# A nanobody at the C-terminal helix of proteasome assembly chaperone 3

An aspartate sits near the end of the last helix of proteasome assembly chaperone 3 from Gastropoda, placing a negative charge beside a patch of hydrophobic side chains. That helix and a neighbouring strand form the site addressed here by a 120-residue nanobody. All structures and binding outcomes below come from computation, with no experimental measurements behind them.

Target sequence: MAASVDDTRSKFPVSTNQVAYEVNGIPSEIVVSQFTDKLFIVVTQYKKIGTVLQINKEVILDEMQQASTVYNIKVLLGKDEPLTHVIAKNLTSEINTNKQIILTVALKDSSPQTVKILKSLIKDCVC

Starting nanobody: QVQLQESGGGLVQAGGSLRLSCAASGSVSFFFKMGWYRQAPGKQRELVAAIRPSGRTKYANSVKGRFTISRDNAANTVYLQMNSLKPEDTAVYYCNVEAHYSYDDSEDYWGQGTQVTVSS

Residues are numbered sequentially along each chain, not by an antibody scheme. In the starting model, the nanobody's CDR2 loop gathers around that aspartate, Asp124, while CDR1 lies against the target's Tyr21 and Ile117. The framework also reaches the strand, and CDR3 touches the helix. Each round makes one mutation in the best design so far.

## CDR1 and the hydrophobic patch

If the p.Phe30Gln variant were made, would it lose grip on the target? Yes, its grip is predicted to loosen sharply. The binder's Phe30 rests against the target's Tyr21 and Ile117, spanning strand and helix. With glutamine there, the model cannot place the nanobody with confidence. A polar amide is probably a poor cover for this greasy surface, so phenylalanine stays.

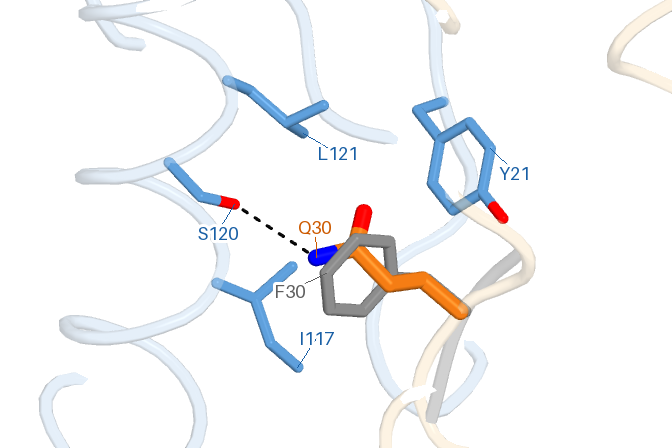
The p.Phe30Gln mutation, with the old side chain in gray, the new one in orange, and target residues Tyr21, Ile117, Ser120 and Leu121 in blue. The close-ups each come from a single predicted structure, whose polar contacts are dashed; only those that persist from model to model count as bonds in the text.

## CDR2 and the end of the helix

Does p.Arg56Val improve binding, or is it a liability? It is a predicted liability. The binder's Arg56 donates a hydrogen bond to the backbone of the target's Asp124 and leans on Cys127. The valine variant has no dependable binding geometry and is dropped. Valine is short and its side chain cannot donate a hydrogen bond, which plausibly accounts for the loss.

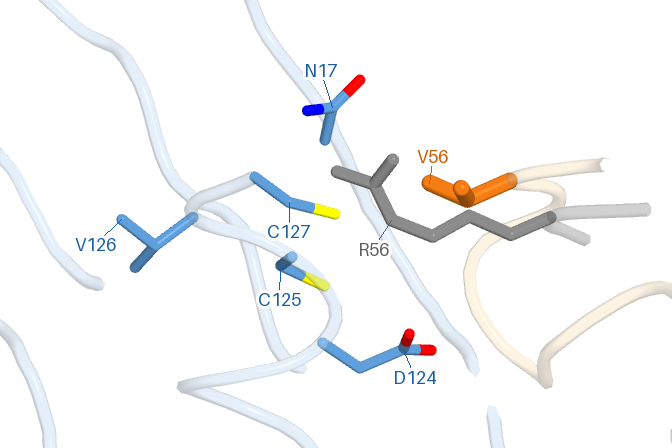
The p.Arg56Val mutation beside the target's Asn17 and Asp124 through Cys127.

Is p.Ser54Phe better, worse or the same as the best design so far? Far worse, by prediction. The binder's Ser54 nestles against the target's Asp124 and Cys125, hydrogen bonding to the aspartate through both backbone and side chain. Phenylalanine leaves the complex uncertain, likely because it removes the hydroxyl and forces a large ring into a tight spot. Serine stays.

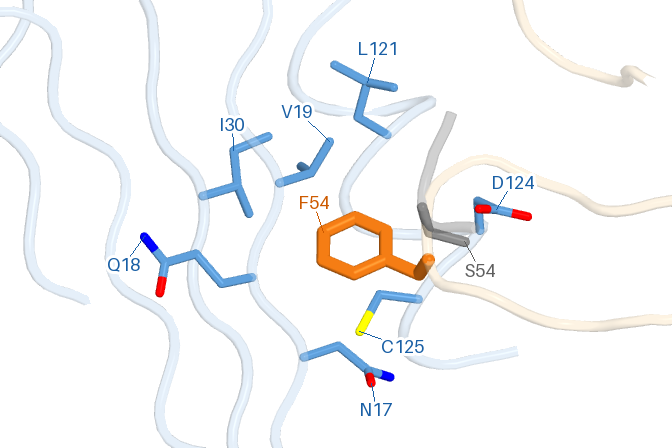
The p.Ser54Phe mutation among target residues including Val19, Leu121, Asp124 and Cys125.

If the best design so far acquires p.Arg52Ser, which way does binding move? Most likely downward, and the predicted fall is steep. The binder's Arg52 lies against the target's Asp124 and forms a salt bridge with it. With serine, no convincing docked arrangement emerges. Serine has neither the charge nor the reach of arginine, so losing that pairing is the probable cause, and arginine is kept.

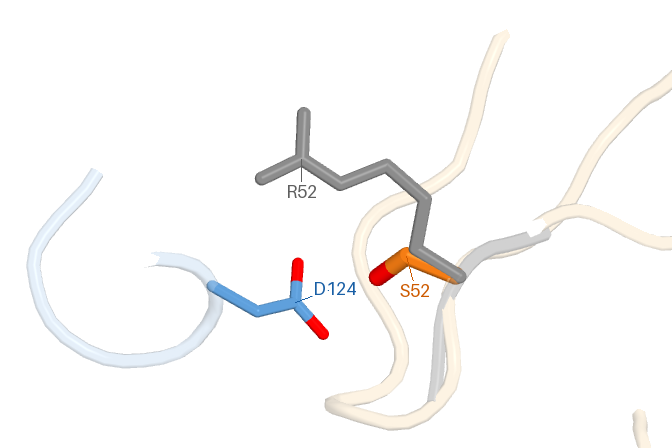
The p.Arg52Ser variant laid onto the earlier design's pose, with the target's Asp124.

What is the verdict on p.Ser54Gly? Strongly detrimental in the model, so it is discarded. Where serine holds the target's Asp124 and touches Cys125, glycine yields no contacts that can be trusted. Crowding cannot be the trouble this time. The missing hydroxyl is a likelier explanation, perhaps along with a floppier loop.

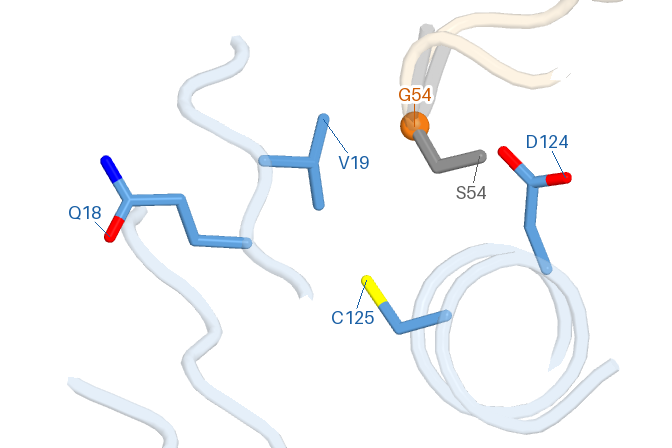
The p.Ser54Gly variant overlaid on the earlier design's pose, near the target's Gln18, Val19, Asp124 and Cys125.

Would a p.Ser54Asn variant lose its hold on the target? Yes, its hold is expected to weaken greatly. Serine's hydrogen bonds to the target's Asp124 again give way to an unresolved interface. Asparagine can donate hydrogen bonds, but it is larger and presents its donor farther out. Together, these substitutions suggest that the position needs both small size and a precisely placed hydroxyl, and Ser54 remains.

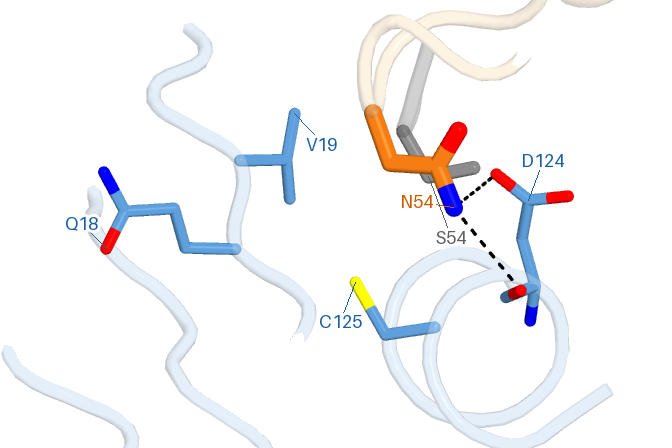
The p.Ser54Asn mutation with the target's Gln18, Val19, Asp124 and Cys125.

Is p.Arg56Phe an improvement or a liability? A severe liability, according to the prediction. A ring could in principle replace arginine's packing against the target's Cys127, but not its hydrogen bond to the Asp124 backbone, and the variant finds no reliable placement. As with valine, a nonpolar side chain seems ill suited to this helix end. Arginine is retained.

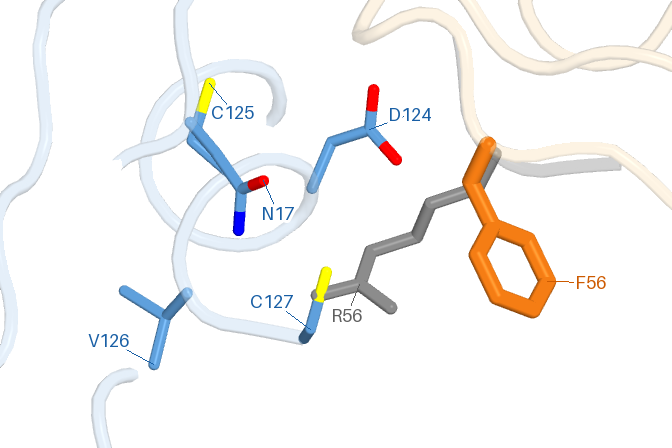
The p.Arg56Phe mutation next to the target's Asn17 and Asp124 through Cys127.

## CDR3 and the base of CDR1

Is p.Ser102Asn better, worse or the same for binding? Better, as computed, and it becomes the best design so far. Neither serine nor asparagine at this CDR3 position keeps a steady contact with the target, but the neighbours change. The binder's Asp104 gains a salt bridge to the target's Lys116, while the binder's Tyr103 gives up its hydrogen bond to Glu94 and its packing against Lys119. The loop may be settling differently, though the contacts do not establish why the trade pays.

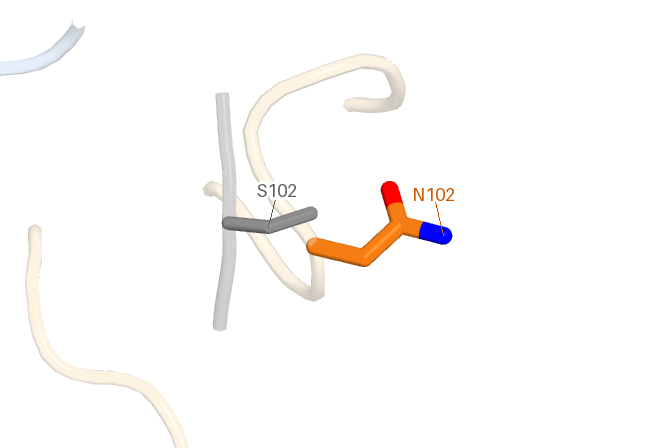
The p.Ser102Asn mutation, with no target residue close enough to draw.

Suppose this design acquires p.Lys33Pro: where does binding go? Far downward, the model predicts. The binder's Lys33, at the base of CDR1, has no lasting contact with the target, yet proline leaves the whole docking in doubt. Lost contacts therefore cannot explain it directly. Proline restricts the backbone and removes its amide hydrogen, which may distort the support for the loop. Lysine stays.

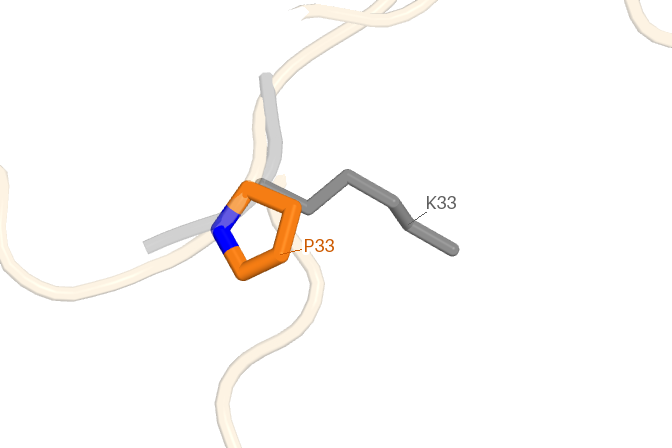
The p.Lys33Pro variant laid onto the earlier design's pose, with no target residue near enough to show.

## The target's C-terminal backbone

And the verdict on p.Arg56Lys? Beneficial for predicted binding, so it is carried forward alongside Asn102. In the best design so far, the binder's Arg56 hydrogen bonds to the backbone of the target's Asp124 and Cys125 and rests on Cys127. Lysine preserves these contacts and adds a hydrogen bond to the Cys127 backbone.

The C-terminal end of a helix exposes carbonyl oxygens, which welcome a positively charged donor. Arginine and lysine both offer one, unlike valine and phenylalanine, and lysine's compact tip may fit among those oxygens more neatly.

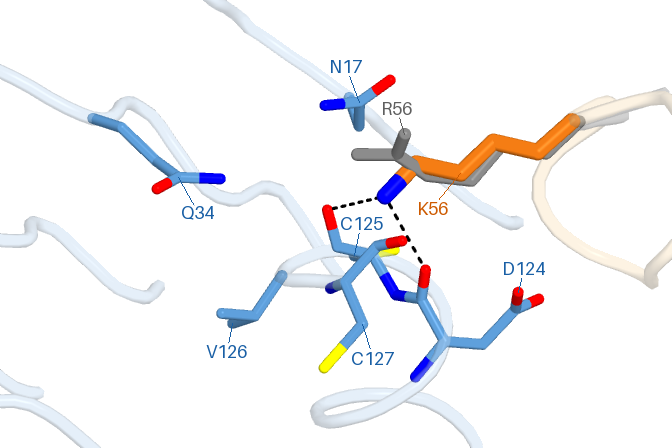
The p.Arg56Lys mutation with the target's Asn17, Gln34 and Asp124 through Cys127.

## CDR1 along the helix

Would p.Ser29Phe cost the nanobody its grip? Yes, the modelled grip loosens a great deal. The binder's Ser29 sits against the target's Ile117, and with phenylalanine the complex is no longer well defined. A hydrophobic neighbour does not guarantee room for a ring, and the added bulk may disturb how CDR1 lies on the helix. Serine is kept.

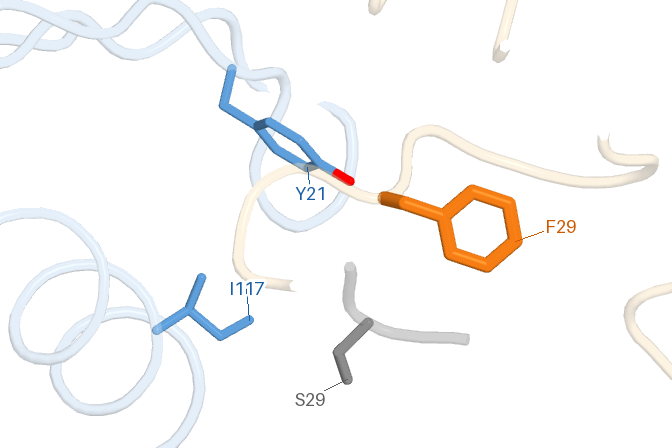
The p.Ser29Phe variant superimposed on the earlier design's pose, beside the target's Tyr21 and Ile117.

Does p.Phe30Leu help binding or hinder it? It is predicted to help, and it joins the best design so far. Leucine keeps phenylalanine's contacts with the target's Tyr21 and Ile117 and also reaches Leu121. Set beside the glutamine round, this suggests that position 30 needs to be hydrophobic but need not be aromatic. A branched side chain may settle between strand and helix better than a flat ring.

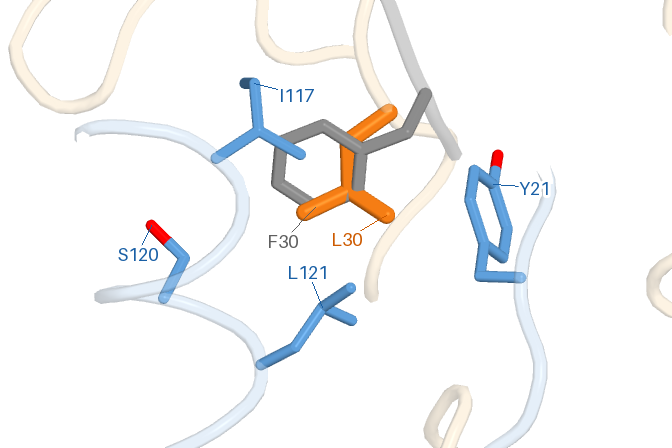
The p.Phe30Leu mutation among the target's Tyr21, Ile117, Ser120 and Leu121.

Is p.Phe32Lys better than the best design so far, worse or the same? Worse, by prediction. The binder's Phe32 lies against the target's Asp124. Lysine forms no salt bridge with that aspartate and instead hydrogen bonds to the target's Ser120. Elsewhere, the binder's Leu30 loses touch with Ile117, and its framework Asn76 loses a hydrogen bond to Tyr21. The new bond apparently does not repay these losses, so phenylalanine remains.

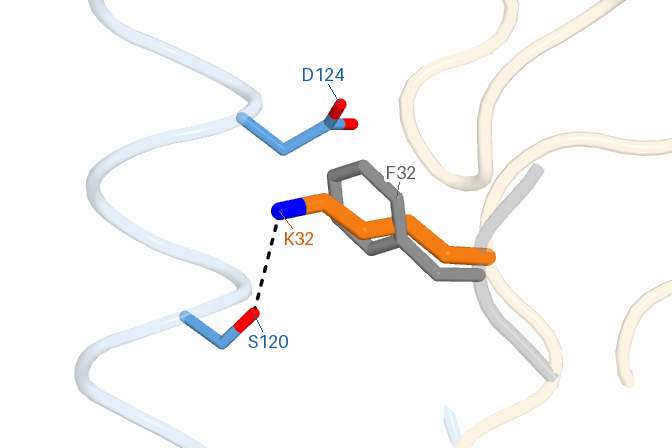
The p.Phe32Lys mutation with the target's Ser120 and Asp124.

## Where CDR2 meets the target's Leu121

If the design takes on p.Pro53Val, which direction does binding move? Probably nowhere, as the prediction stays about flat. The binder's Pro53 now touches the target's Leu121, and valine contacts Tyr21 and Asp124 as well. However, the binder's Leu30 slips off Ile117 and its Asn76 no longer bonds to Tyr21. Gains and losses seem to cancel, and proline is retained.

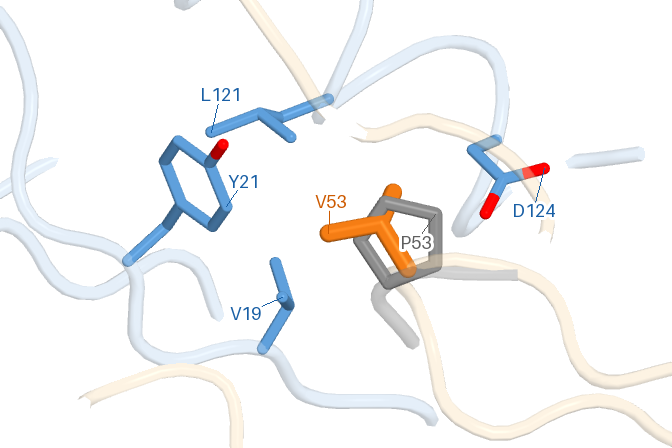
The p.Pro53Val mutation near the target's Val19, Tyr21, Leu121 and Asp124.

What verdict does p.Pro53Asn receive? Heavily detrimental in the model, and it is not kept. In place of proline's contact with the target's Leu121, there is no credible bound arrangement. Asparagine is close to valine in size, so polarity is the likelier problem: this position faces a nonpolar surface with little to offer an amide.

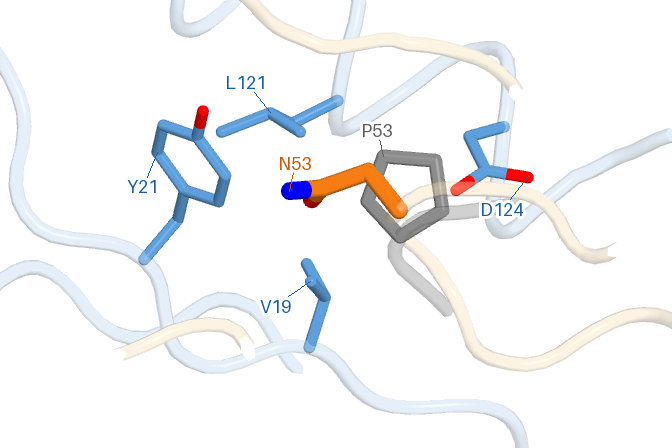
The p.Pro53Asn variant laid onto the earlier design's pose, with the target's Val19, Tyr21, Leu121 and Asp124.

## The whole interface

The best design overall carries p.Phe30Leu, p.Arg56Lys and p.Ser102Asn. Its predicted binding is far better than that of the starting nanobody, and its interface is modelled with confidence.

Final nanobody: QVQLQESGGGLVQAGGSLRLSCAASGSVSLFFKMGWYRQAPGKQRELVAAIRPSGKTKYANSVKGRFTISRDNAANTVYLQMNSLKPEDTAVYYCNVEAHYNYDDSEDYWGQGTQVTVSS

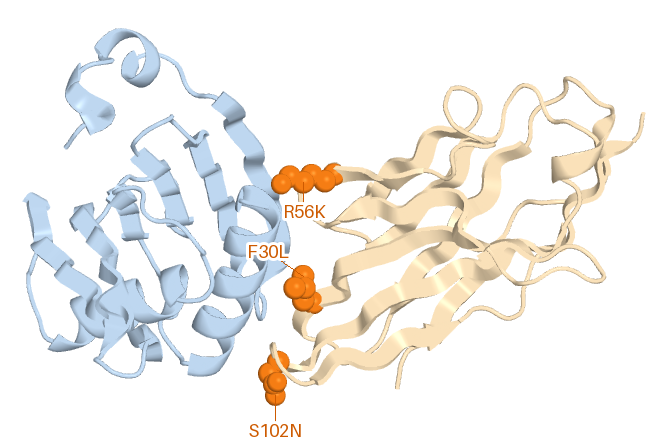
The final complex, with the target in pale blue, the binder in pale orange and the side chains that differ from the start as orange spheres.

Around the target's Asp124, the predictions favor precise polar contacts from CDR2. Arg52 supplies the salt bridge and, in the final model, a hydrogen bond to the target's Cys127 backbone. Position 54 does best with serine's small hydroxyl, and position 56 with a long, positively charged donor for the target's terminal backbone, preferably lysine.

Over the target's Tyr21, Ile117 and Leu121, they favor moderately sized nonpolar side chains: leucine at binder position 30, and proline or valine at 53. The binder's small Ser29 touches Ile117 and hydrogen bonds to Gln113, while its Phe32 ring covers Asp124. Along the strand, the binder's Phe31 backbone and Asn76 bond to Tyr21, and its Asn73 to the Ala20 backbone, though no round tests those three positions. Asn102 appears to help indirectly, since CDR3 has no steady contact in the final interface, even through Asp104.

The predictions argue against polar amides at 30 and 53, a bulky ring at 29, lysine at 32, proline at 33 and nonpolar side chains at 56, and they favor leaving Arg52 and Ser54 in place around the aspartate.